The target is L antigen family member 3 from Pleuronectoidei: MAASGAESRPVRGKTNPETGKLEFFLDVPFPTPQEAEVALRSLSPDREPRKGGISKQLTMSGSTLSVRWIADEARILRVSVNSFLDHLSLVVETMETFGPPVPQ

The starting binder is an antibody Fv: VH: EVQLVQSGAEVKKPGSSVKVSCKASGGTFSKGGISWVRQAPGQGLEWMGVIWPLIDLINYAQKFQGRVTITADESTSTAYMELSSLRSEDTAVYYCARKDSESSFLWTVGYWGQGTLVTVSS VL: NFMLTQPHSVSESPGKTVTISCTRSSGSIKIYLAQWYQQRPGSAPTTVIYDNSNRPSGVPDRFSGSIDSSSNSASLTISGLKTEDEADYYCQSGDFSTNSAVFGGGTKLTVL

The two are predicted to dock like this:
């Protein structure tokens, strides 16, 4: 908690002192807001792959996709972060090969 | 700010192991990954691997798989890199490096340790 | 699996501008991002650019980073070149799926 306030930016990883849960943040910049929006839709899961103990929130600001994880354990967090990065790699490759979908 | 202080130079024989330490101060140890990078004499920089202690994430460059072990001790804010089965071509300066900013990805670094010379000679 | 290619050396006169290129062989440099490090002889590297174009605190604004999507390259530009800028410069980028990094081969900058 010591570095809060004036910076107001999320730290990449920390333990929440009130809940004991781990928080992890990743910001993914894209060249355009359109590409970030495509990535947001492609990377947002329809359901959680595991019961309780982890949540993942994806939000978009301009051309940046921001991801926040909250997890009970480091191992669960690591699996979710790695899975996200694997999917991100596929989404990026797909957009580079075929271009982003045309907006409706 | 973040400072990274590494252990002193070592002279090793082929076939042995070396364990280099990297103590972080002036920041939160668990906020970012600690990468290990080496540089053989007259050569460029070579990435070896990373540990991110908070999420228990460890990755190694394929070249070092099976010979390198990267660990961290949060109670002492210290990361370690151990390289086994040493050969003469492992003679290099070994650096630890980490970021103190909210960069986008795990491989981004901002601060470097002073380096540790490891000499492997028969 | 990818490579970063830099010129072996560049030179320029004091006060002039130099640009050092770094071409990524596969995967988009603008999304995987690039970092730049300066290394003077006998010293540890220092970061001069991260995430394509950001300067760490203490790095002069005459150092700038950019990318060119059409050539899939990053560039480090040093304007108002000073003799203390003479050093080796390395670019670096990564791969999401392996959480790993690759350095370019380095560029020796000579200030004549």
């Amino acid at each position: 908690m010591a570095a809060s306030g004036a910076e107001s930016r999320p730290v990449r990883g920390k333990t929440n002192p009130e809940t004991g849960k781990l928080e992890f943040f990743l910001d993914v910049p894209f060249p355009t807001p359109q590409e970030a929006e495509v990535a947001l839709r492609s990377l947002s899961p329809d359901r959680e792959p595991r019961k309780g103990g982890i949540s993942k929130q994806l939000t978009m600001s301009g051309s940046t996709l921001s991801v926040r994880w909250i997890a009970d354990e480091a191992r669960i967090l690591r699996v979710s972060v790695n899975s996200f990065l694997d999917h991100l790699s596929l989404v990026v490759e797909t957009m580079e090969t075929f271009g982003p979908p045309v907006p409706q | 700010e973040v400072q990274l202080v590494q252990s002193g130079a070592e002279v090793k024989k082929p076939g042995s192991s070396v364990k280099v330490s990297c103590k972080a101060s002036g920041g939160t140890f668990s906020k970012g990954g600690i990468s290990w990078v080496r540089q053989a004499p007259g050569q460029g920089l070579e990435w070896m691997g990373v540990i991110w202690p908070l999420i228990d994430l460890i990755n190694y460059a394929q070249k070092f798989q099976g010979r390198v072990t990267i660990t961290a001790d949060e109670s002492t804010s210290t990361a370690y890199m151990e390289l086994s089965s040493l050969r003469s071509e492992d003679t290099a300066v070994y650096y630890c490096a980490r970021k103190d900013s909210e960069s986008s990805f795990l491989w981004t670094v901002g601060y470097w340790g002073q380096g540790t010379l490891v000499t492997v000679s028969s | 699996n990818f490579m970063l290619t830099q010129p072996h050396s560049v030179s320029e006169s004091p006060g002039k501008t130099v640009t050092i290129s770094c071409t990524r062989s596969s995967g988009s440099i603008k999304i995987y991002l690039a970092q730049w490090y300066q290394q003077r002889p006998g010293s540890a590297p220092t970061t001069v650019i991260y995430d394509n174009s950001n300067r760490p605190s203490g790095v002069p604004d005459r150092f700038s980073g950019s990318i060119d999507s059409s050539s899939n390259s990053a560039s480090l530009t040093i304007s108002g070149l000073k003799t203390e800028d003479e050093a080796d410069y390395y670019c670096q980028s990564g791969d999401f799926s392996t959480n790993s990094a690759v350095f370019g081969g380095g560029t020796k900058l000579t200030v004549l």

Numbering is sequential along each chain. The site has an extended side, with target Arg9 to Lys14 and Leu22 to Pro31 in loops and strands, and a helical side running from Leu77 to Glu96. The heavy chain covers target Arg12, Phe24 and Arg78, while the light chain lies over target Pro31, Leu88 and Val92.

Each candidate is made from the best design so far, the incumbent, and compared with it. All structures and outcomes here are computed predictions, untested by experiment.

## Candidate 1: heavy-chain S104H, light-chain F96R

Modelled with the target, the variant carrying heavy-chain S104H and light-chain F96R is seemingly a weaker binder. Heavy-chain Ser104 makes a backbone hydrogen bond with target Arg12, and light-chain Phe96 rests on target Leu88, Ser89 and Val92. The variant cannot be placed reliably. Arginine may suit that largely nonpolar patch poorly, but either mutation could be responsible.

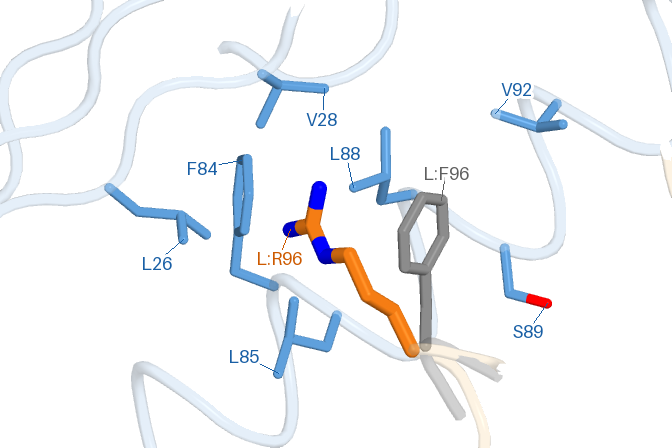
Light-chain F96R overlaid on the earlier pose, with the old side chain gray, the new one orange and target residues, including Leu88, Ser89 and Val92, blue. Each close-up shows one of several predicted models, with close polar atoms joined by dashes; only those that persist from model to model count as bonds in the text.

## Candidate 2: heavy-chain L57I

Modelling suggests that, upon heavy-chain L57I, the binder loses affinity. The leucine, in CDR-H2, lies against target Arg78, whereas the variant has no dependable pose. Isoleucine is the same size but branches nearer the backbone, so shape may matter here.

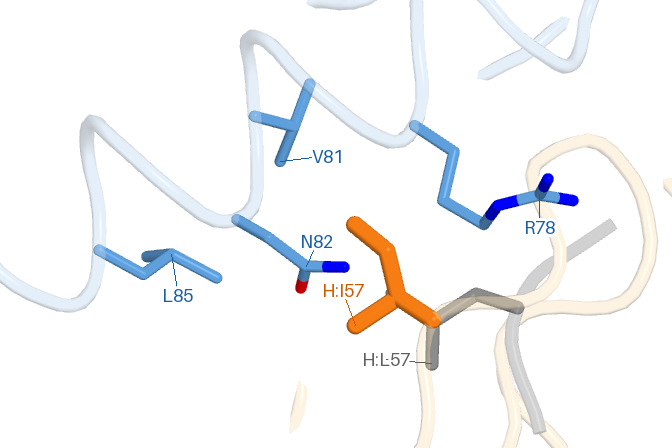
Heavy-chain L57I with target Arg78, Val81, Asn82 and Leu85.

## Candidate 3: heavy-chain L106Y

For heavy-chain L106Y, the predicted binding outlook is negative. This CDR-H3 leucine only grazes target Leu85. A bulkier, more polar ring may not fit, though the variant's placement is too uncertain to tell.

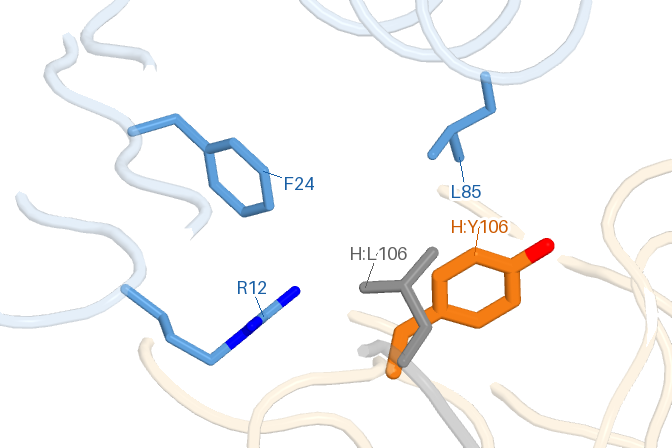
Heavy-chain L106Y overlaid on the earlier pose, with target Arg12, Phe24 and Leu85.

## Candidate 4: heavy-chain I55T and F105T, light-chain G27N

With heavy-chain I55T and F105T and light-chain G27N, the complex is expected to form less readily. Heavy-chain Ile55 meets target Phe24 and Leu77, heavy-chain Phe105 covers target Leu26 and Val28, and light-chain Gly27 brushes target Glu96. No trustworthy pose emerges, but two small, polar threonines plausibly give up hydrophobic packing.

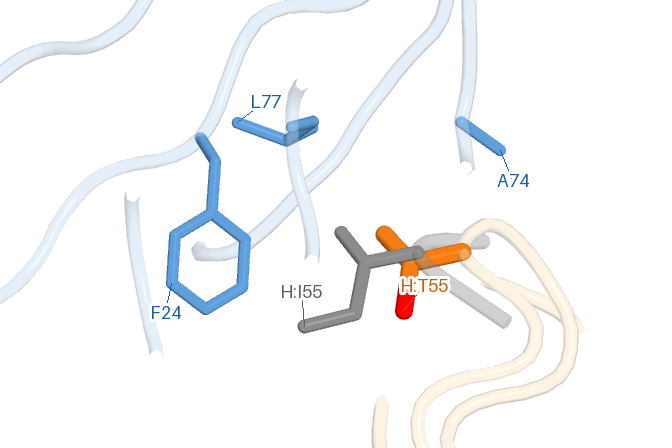
Heavy-chain I55T overlaid on the earlier pose, with target Phe24, Ala74 and Leu77.

## Candidate 5: light-chain N99K

Light-chain N99K leaves the predicted hold on the target far tighter. The CDR-L3 asparagine scarcely reaches target Asn82 and Leu85. Lysine lies against both and forms a salt bridge with target Asp86. Its long stem and positive tip appear to suit this helix, outweighing the loss of a backbone hydrogen bond between heavy-chain Ser103 and target Arg12. This candidate replaces the starting design as the incumbent.

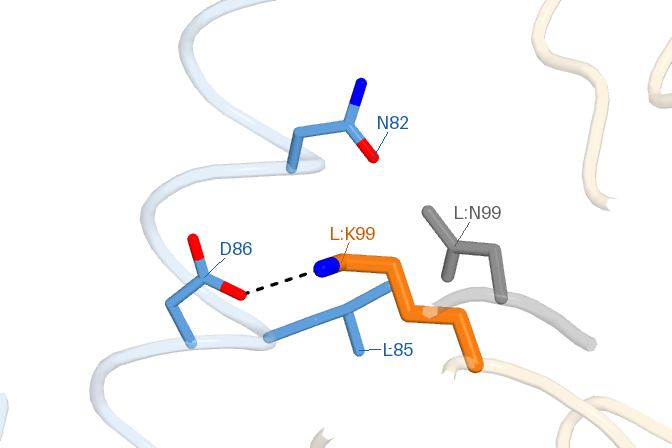
Light-chain N99K with target Asn82, Leu85 and Asp86.

## Candidate 6: heavy-chain G32W, light-chain F96H

Heavy-chain G32W and light-chain F96H are evaluated together, and the result is a far looser predicted binder. Heavy-chain Gly32 has no lasting target contact, while light-chain Phe96 covers target Leu88, Ser89 and Val92. Without a credible pose, the cost of added bulk cannot be separated from that of a more polar ring.

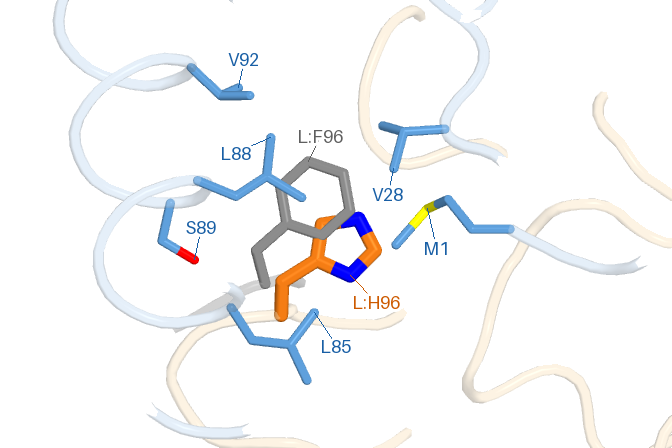
Light-chain F96H with target Leu85, Leu88, Ser89 and Val92.

## Candidate 7: heavy-chain W52V, I55L and S104Y

The heavy-chain W52V, I55L and S104Y variant is, as modelled, a much weaker binder. Heavy-chain Trp52 and Ile55 both touch target Phe24, and the isoleucine also meets target Leu77 and makes a backbone hydrogen bond with Arg78. Heavy-chain Ser104 has no persistent contact in this incumbent. The new arrangement is unresolved, so poorer packing around target Phe24 is only a possible cause.

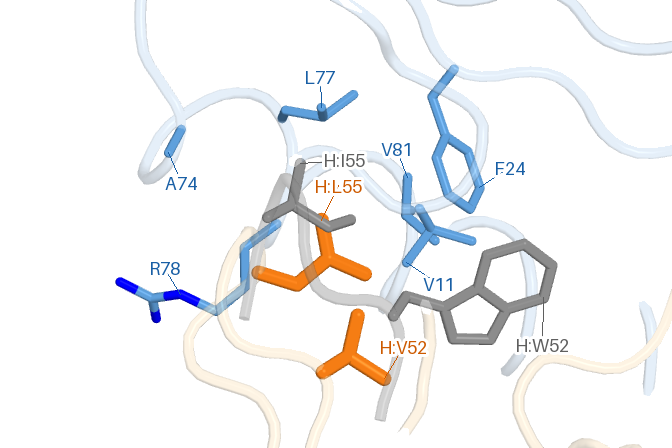
Heavy-chain I55L and W52V with target Phe24, Leu77 and Arg78.

## Candidate 8: heavy-chain K99S

Modelling suggests that the binder gains affinity upon heavy-chain K99S. This CDR-H3 lysine holds a positive charge near target Arg12. Serine makes no stable contact, so the likely benefit is relief of repulsion. Heavy-chain Ser103 also recovers its backbone hydrogen bond with target Arg12, and heavy-chain Leu106 settles against target Phe24. The mutation is carried forward.

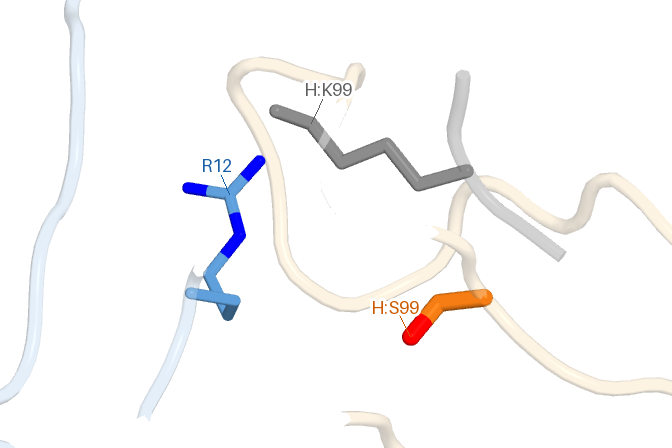
Heavy-chain K99S with target Arg12.

## Candidate 9: heavy-chain L57N, light-chain G27L and S97T

The computed binding outlook for heavy-chain L57N with light-chain G27L and S97T is strongly negative. Heavy-chain position 57 trades packing against target Arg78 for a hydrogen bond to target Asn82. Light-chain Leu27 makes fuller contact with target Glu96, while light-chain position 97 still only skims target Ser89. Heavy-chain Leu54 loses target Leu22, and heavy-chain Ile55 loses its backbone hydrogen bond with target Arg78. The new contacts apparently fail to offset a disturbed CDR-H2.

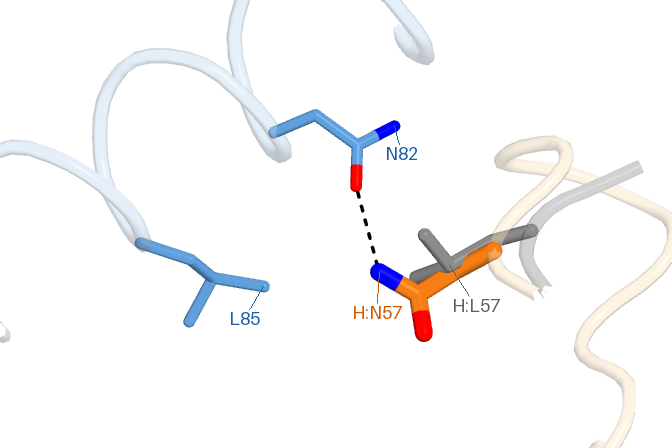
Heavy-chain L57N with target Asn82 and Leu85, the old binder overlaid on the new pose.

## Candidate 10: light-chain Y50R

If the binder undergoes light-chain Y50R, its complex is predicted to form about as readily. Neither residue at this framework position engages the target consistently. Elsewhere, heavy-chain Leu106 gains contact with target Leu26, and light-chain Ile31 loses target Phe30. The incumbent stays.

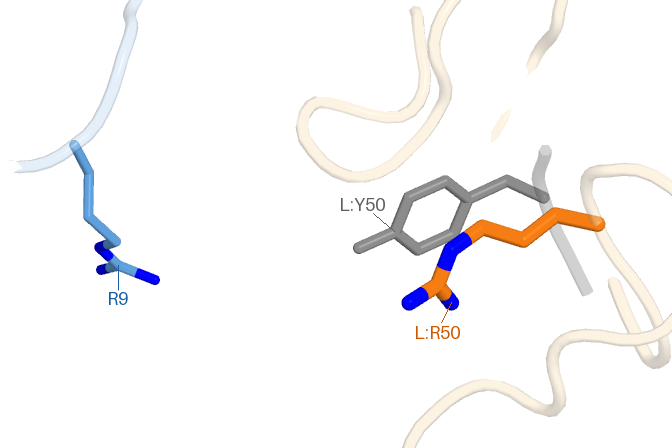
Light-chain Y50R with target Arg9.

## Candidate 11: heavy-chain K31S and G32Y

Heavy-chain K31S and G32Y leave the modelled hold tighter. In CDR-H1, Ser31 keeps the lysine's contact with target Val11 and adds two hydrogen bonds to the backbone of target Gly13, one through its own backbone. Heavy-chain Tyr32 also leans on target Val11, where glycine had no regular partner, although light-chain Ile31 loses target Phe30. A small hydroxyl-bearing residue and a broad ring could each help, and both mutations are kept.

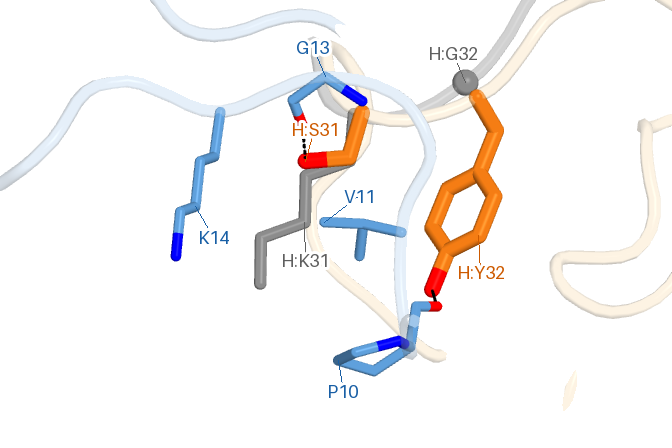
Heavy-chain K31S and G32Y with target Pro10, Val11, Gly13 and Lys14.

## Candidate 12: heavy-chain S103E

Under evaluation is heavy-chain S103E, which gives a looser predicted binder. The serine makes a backbone hydrogen bond with target Arg12, whereas glutamate merely brushes target Val11. Heavy-chain Leu57 also loses target Arg78. Placing an acid near an arginine does not guarantee a salt bridge.

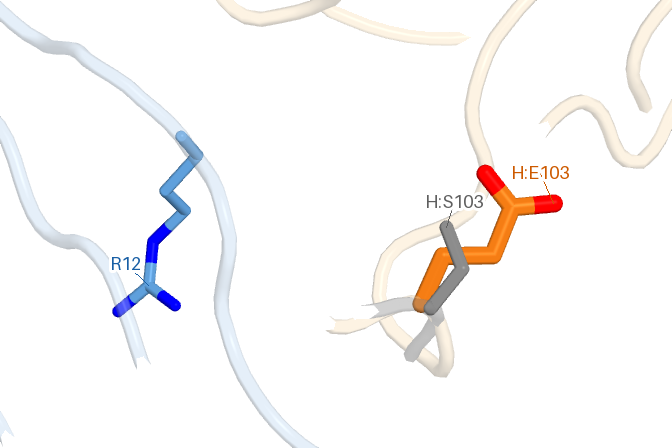
Heavy-chain S103E with target Arg12.

## Candidate 13: heavy-chain F105Y, light-chain S28M and K30R

Modelled in complex, the variant with heavy-chain F105Y and light-chain S28M and K30R seems a stronger binder. Heavy-chain Tyr105 retains the ring's contacts with target Val28 and Pro29. Light-chain Met28 keeps the backbone hydrogen bond with target Glu96 and adds packing against it and Met95. Light-chain Arg30 stays on target Pro31 and gains a salt bridge with target Glu35.

Heavy-chain Leu57 also picks up target Val81, and light-chain Ile31 regains target Phe30. The longer reach of the CDR-L1 side chains may explain the gain, but no mutation is tested alone. All three pass into the incumbent.

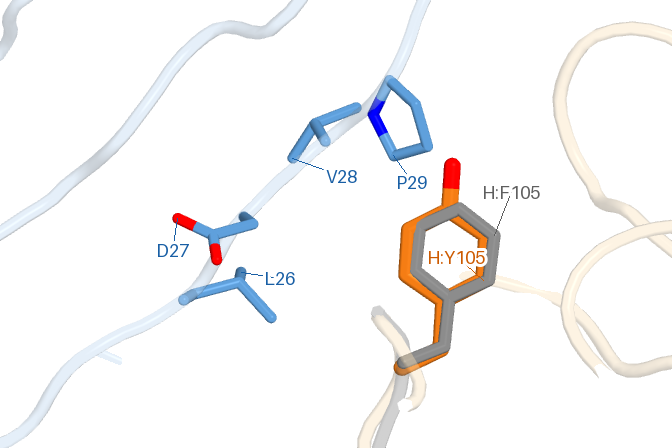
Heavy-chain F105Y with target Leu26, Asp27, Val28 and Pro29.

## Candidate 14: heavy-chain D56Q, light-chain M28N and L33M

Upon heavy-chain D56Q and light-chain M28N and L33M, modelling suggests a loss of affinity. Where aspartate hardly touched target Arg78, heavy-chain Gln56 makes a backbone hydrogen bond with it and meets target Ala74, but heavy-chain Ile55 loses its own bond to that arginine. Light-chain Asn28 keeps only the backbone hydrogen bond with target Glu96. Light-chain position 33 remains on target Pro29, while heavy-chain Ser104 and Tyr105 leave it. The lost packing probably outweighs the additions.

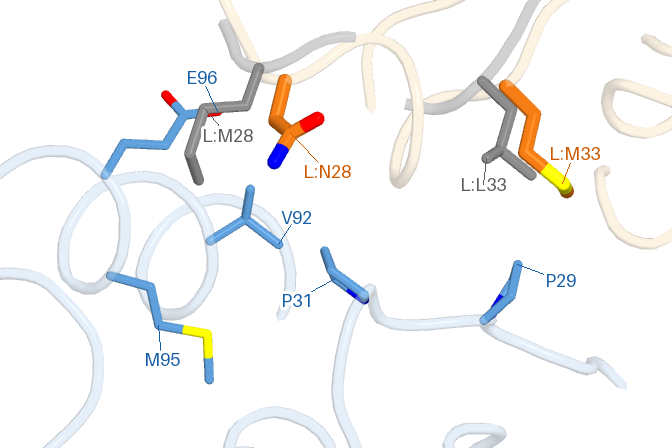
Light-chain M28N and L33M with target Pro29, Met95 and Glu96.

## Candidate 15: light-chain M28N and A34V

Light-chain M28N with A34V has a negative predicted binding outlook. Light-chain Asn28 holds target Glu96 but not Met95, and light-chain position 34 has no settled contact before or after. Despite some heavy-chain gains, the salt bridge to target Glu35 disappears, along with heavy-chain contacts to target Val81 and Pro29. Both asparagine variants fare worse, which points toward methionine without isolating its effect.

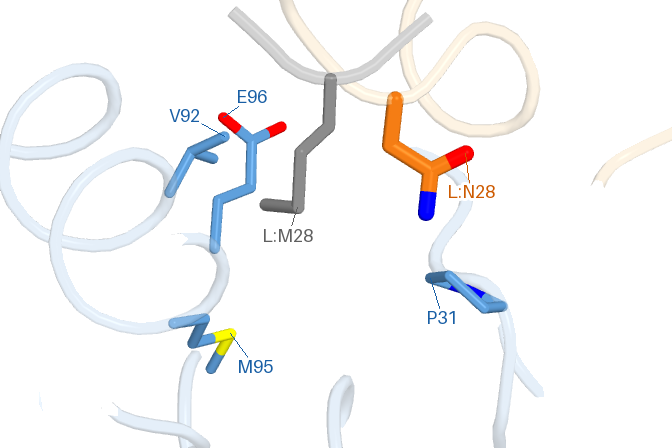
Light-chain M28N with target Pro31, Val92, Met95 and Glu96.

## Candidate 16: heavy-chain D56W

After heavy-chain D56W, the complex is expected to form less readily. Tryptophan, like aspartate, only grazes target Arg78. Some contacts appear elsewhere, but heavy-chain Leu57 loses target Arg78 and Val81, and light-chain Met28 loses target Met95. The large ring may unsettle its neighbour while contributing little itself.

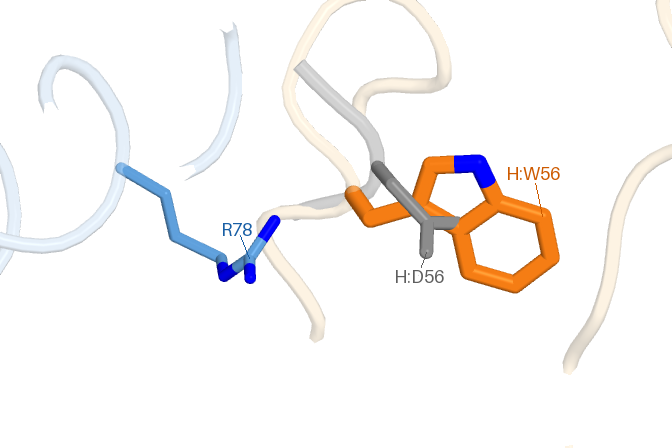
Heavy-chain D56W with target Arg78.

## Candidate 17: light-chain I31V

Light-chain I31V leaves the computed hold looser. Isoleucine spans target Phe30, Pro31 and Val92, while valine, one carbon smaller, reaches only the last two. That shorter reach is a plausible cause, though contacts also come and go elsewhere.

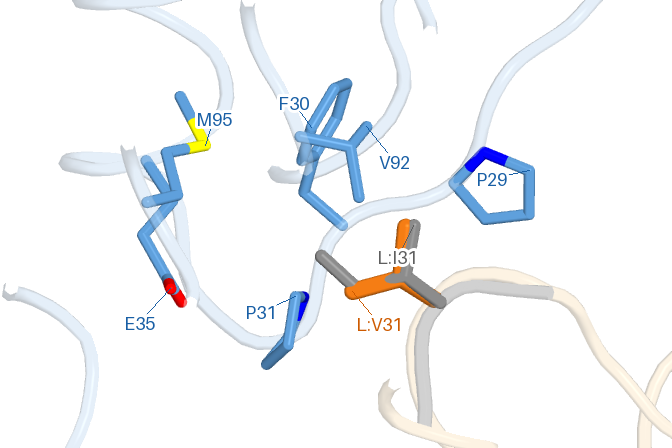
Light-chain I31V with target Phe30, Pro31 and Val92.

## The best design and what the target wants

Candidate 13 is the best overall: VH: EVQLVQSGAEVKKPGSSVKVSCKASGGTFSSYGISWVRQAPGQGLEWMGVIWPLIDLINYAQKFQGRVTITADESTSTAYMELSSLRSEDTAVYYCARSDSESSYLWTVGYWGQGTLVTVSS VL: NFMLTQPHSVSESPGKTVTISCTRSSGMIRIYLAQWYQQRPGSAPTTVIYDNSNRPSGVPDRFSGSIDSSSNSASLTISGLKTEDEADYYCQSGDFSTKSAVFGGGTKLTVL

It carries heavy-chain K31S, G32Y, K99S and F105Y with light-chain S28M, K30R and N99K. Its interface is modelled with confidence, and it is predicted to bind far better than the start.

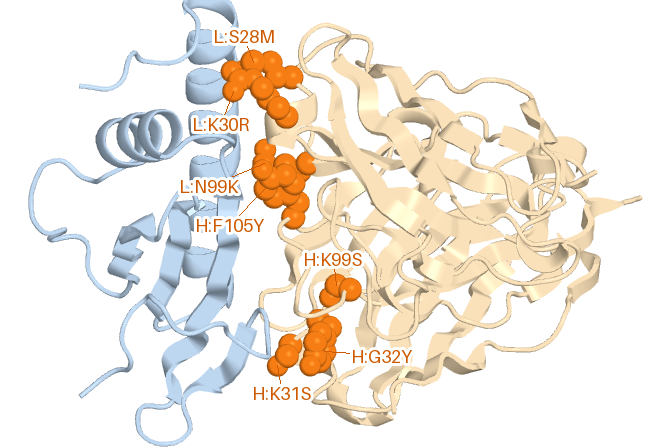
The final complex, with the target pale blue, the binder pale orange and side chains that differ from the start as orange spheres.

The clearest predicted preferences concern charge: lysine at light-chain 99, facing target Asp86, and a small neutral residue at heavy-chain 99, near target Arg12. On the evidence of combined mutations only, the predictions also favor heavy-chain Ser31 and Tyr32 by target Val11 and Gly13, and long light-chain Met28 and Arg30 reaching target Met95 and Glu35.

Hydrophobic packing carries much of the remaining interface. The favored design keeps heavy-chain Trp52, Ile55 and Leu106 around target Phe24, heavy-chain Leu57 on target Arg78 and Val81, and an aromatic ring at heavy-chain 105 over target Val28. Light-chain Ile31 and Phe96 flank target Val92, and small heavy-chain Ser103 and Ser104 make backbone hydrogen bonds with target Arg12. The predictions argue against making the packing residues smaller, more polar or differently branched, and against glutamate at heavy-chain 103 or tryptophan at heavy-chain 56.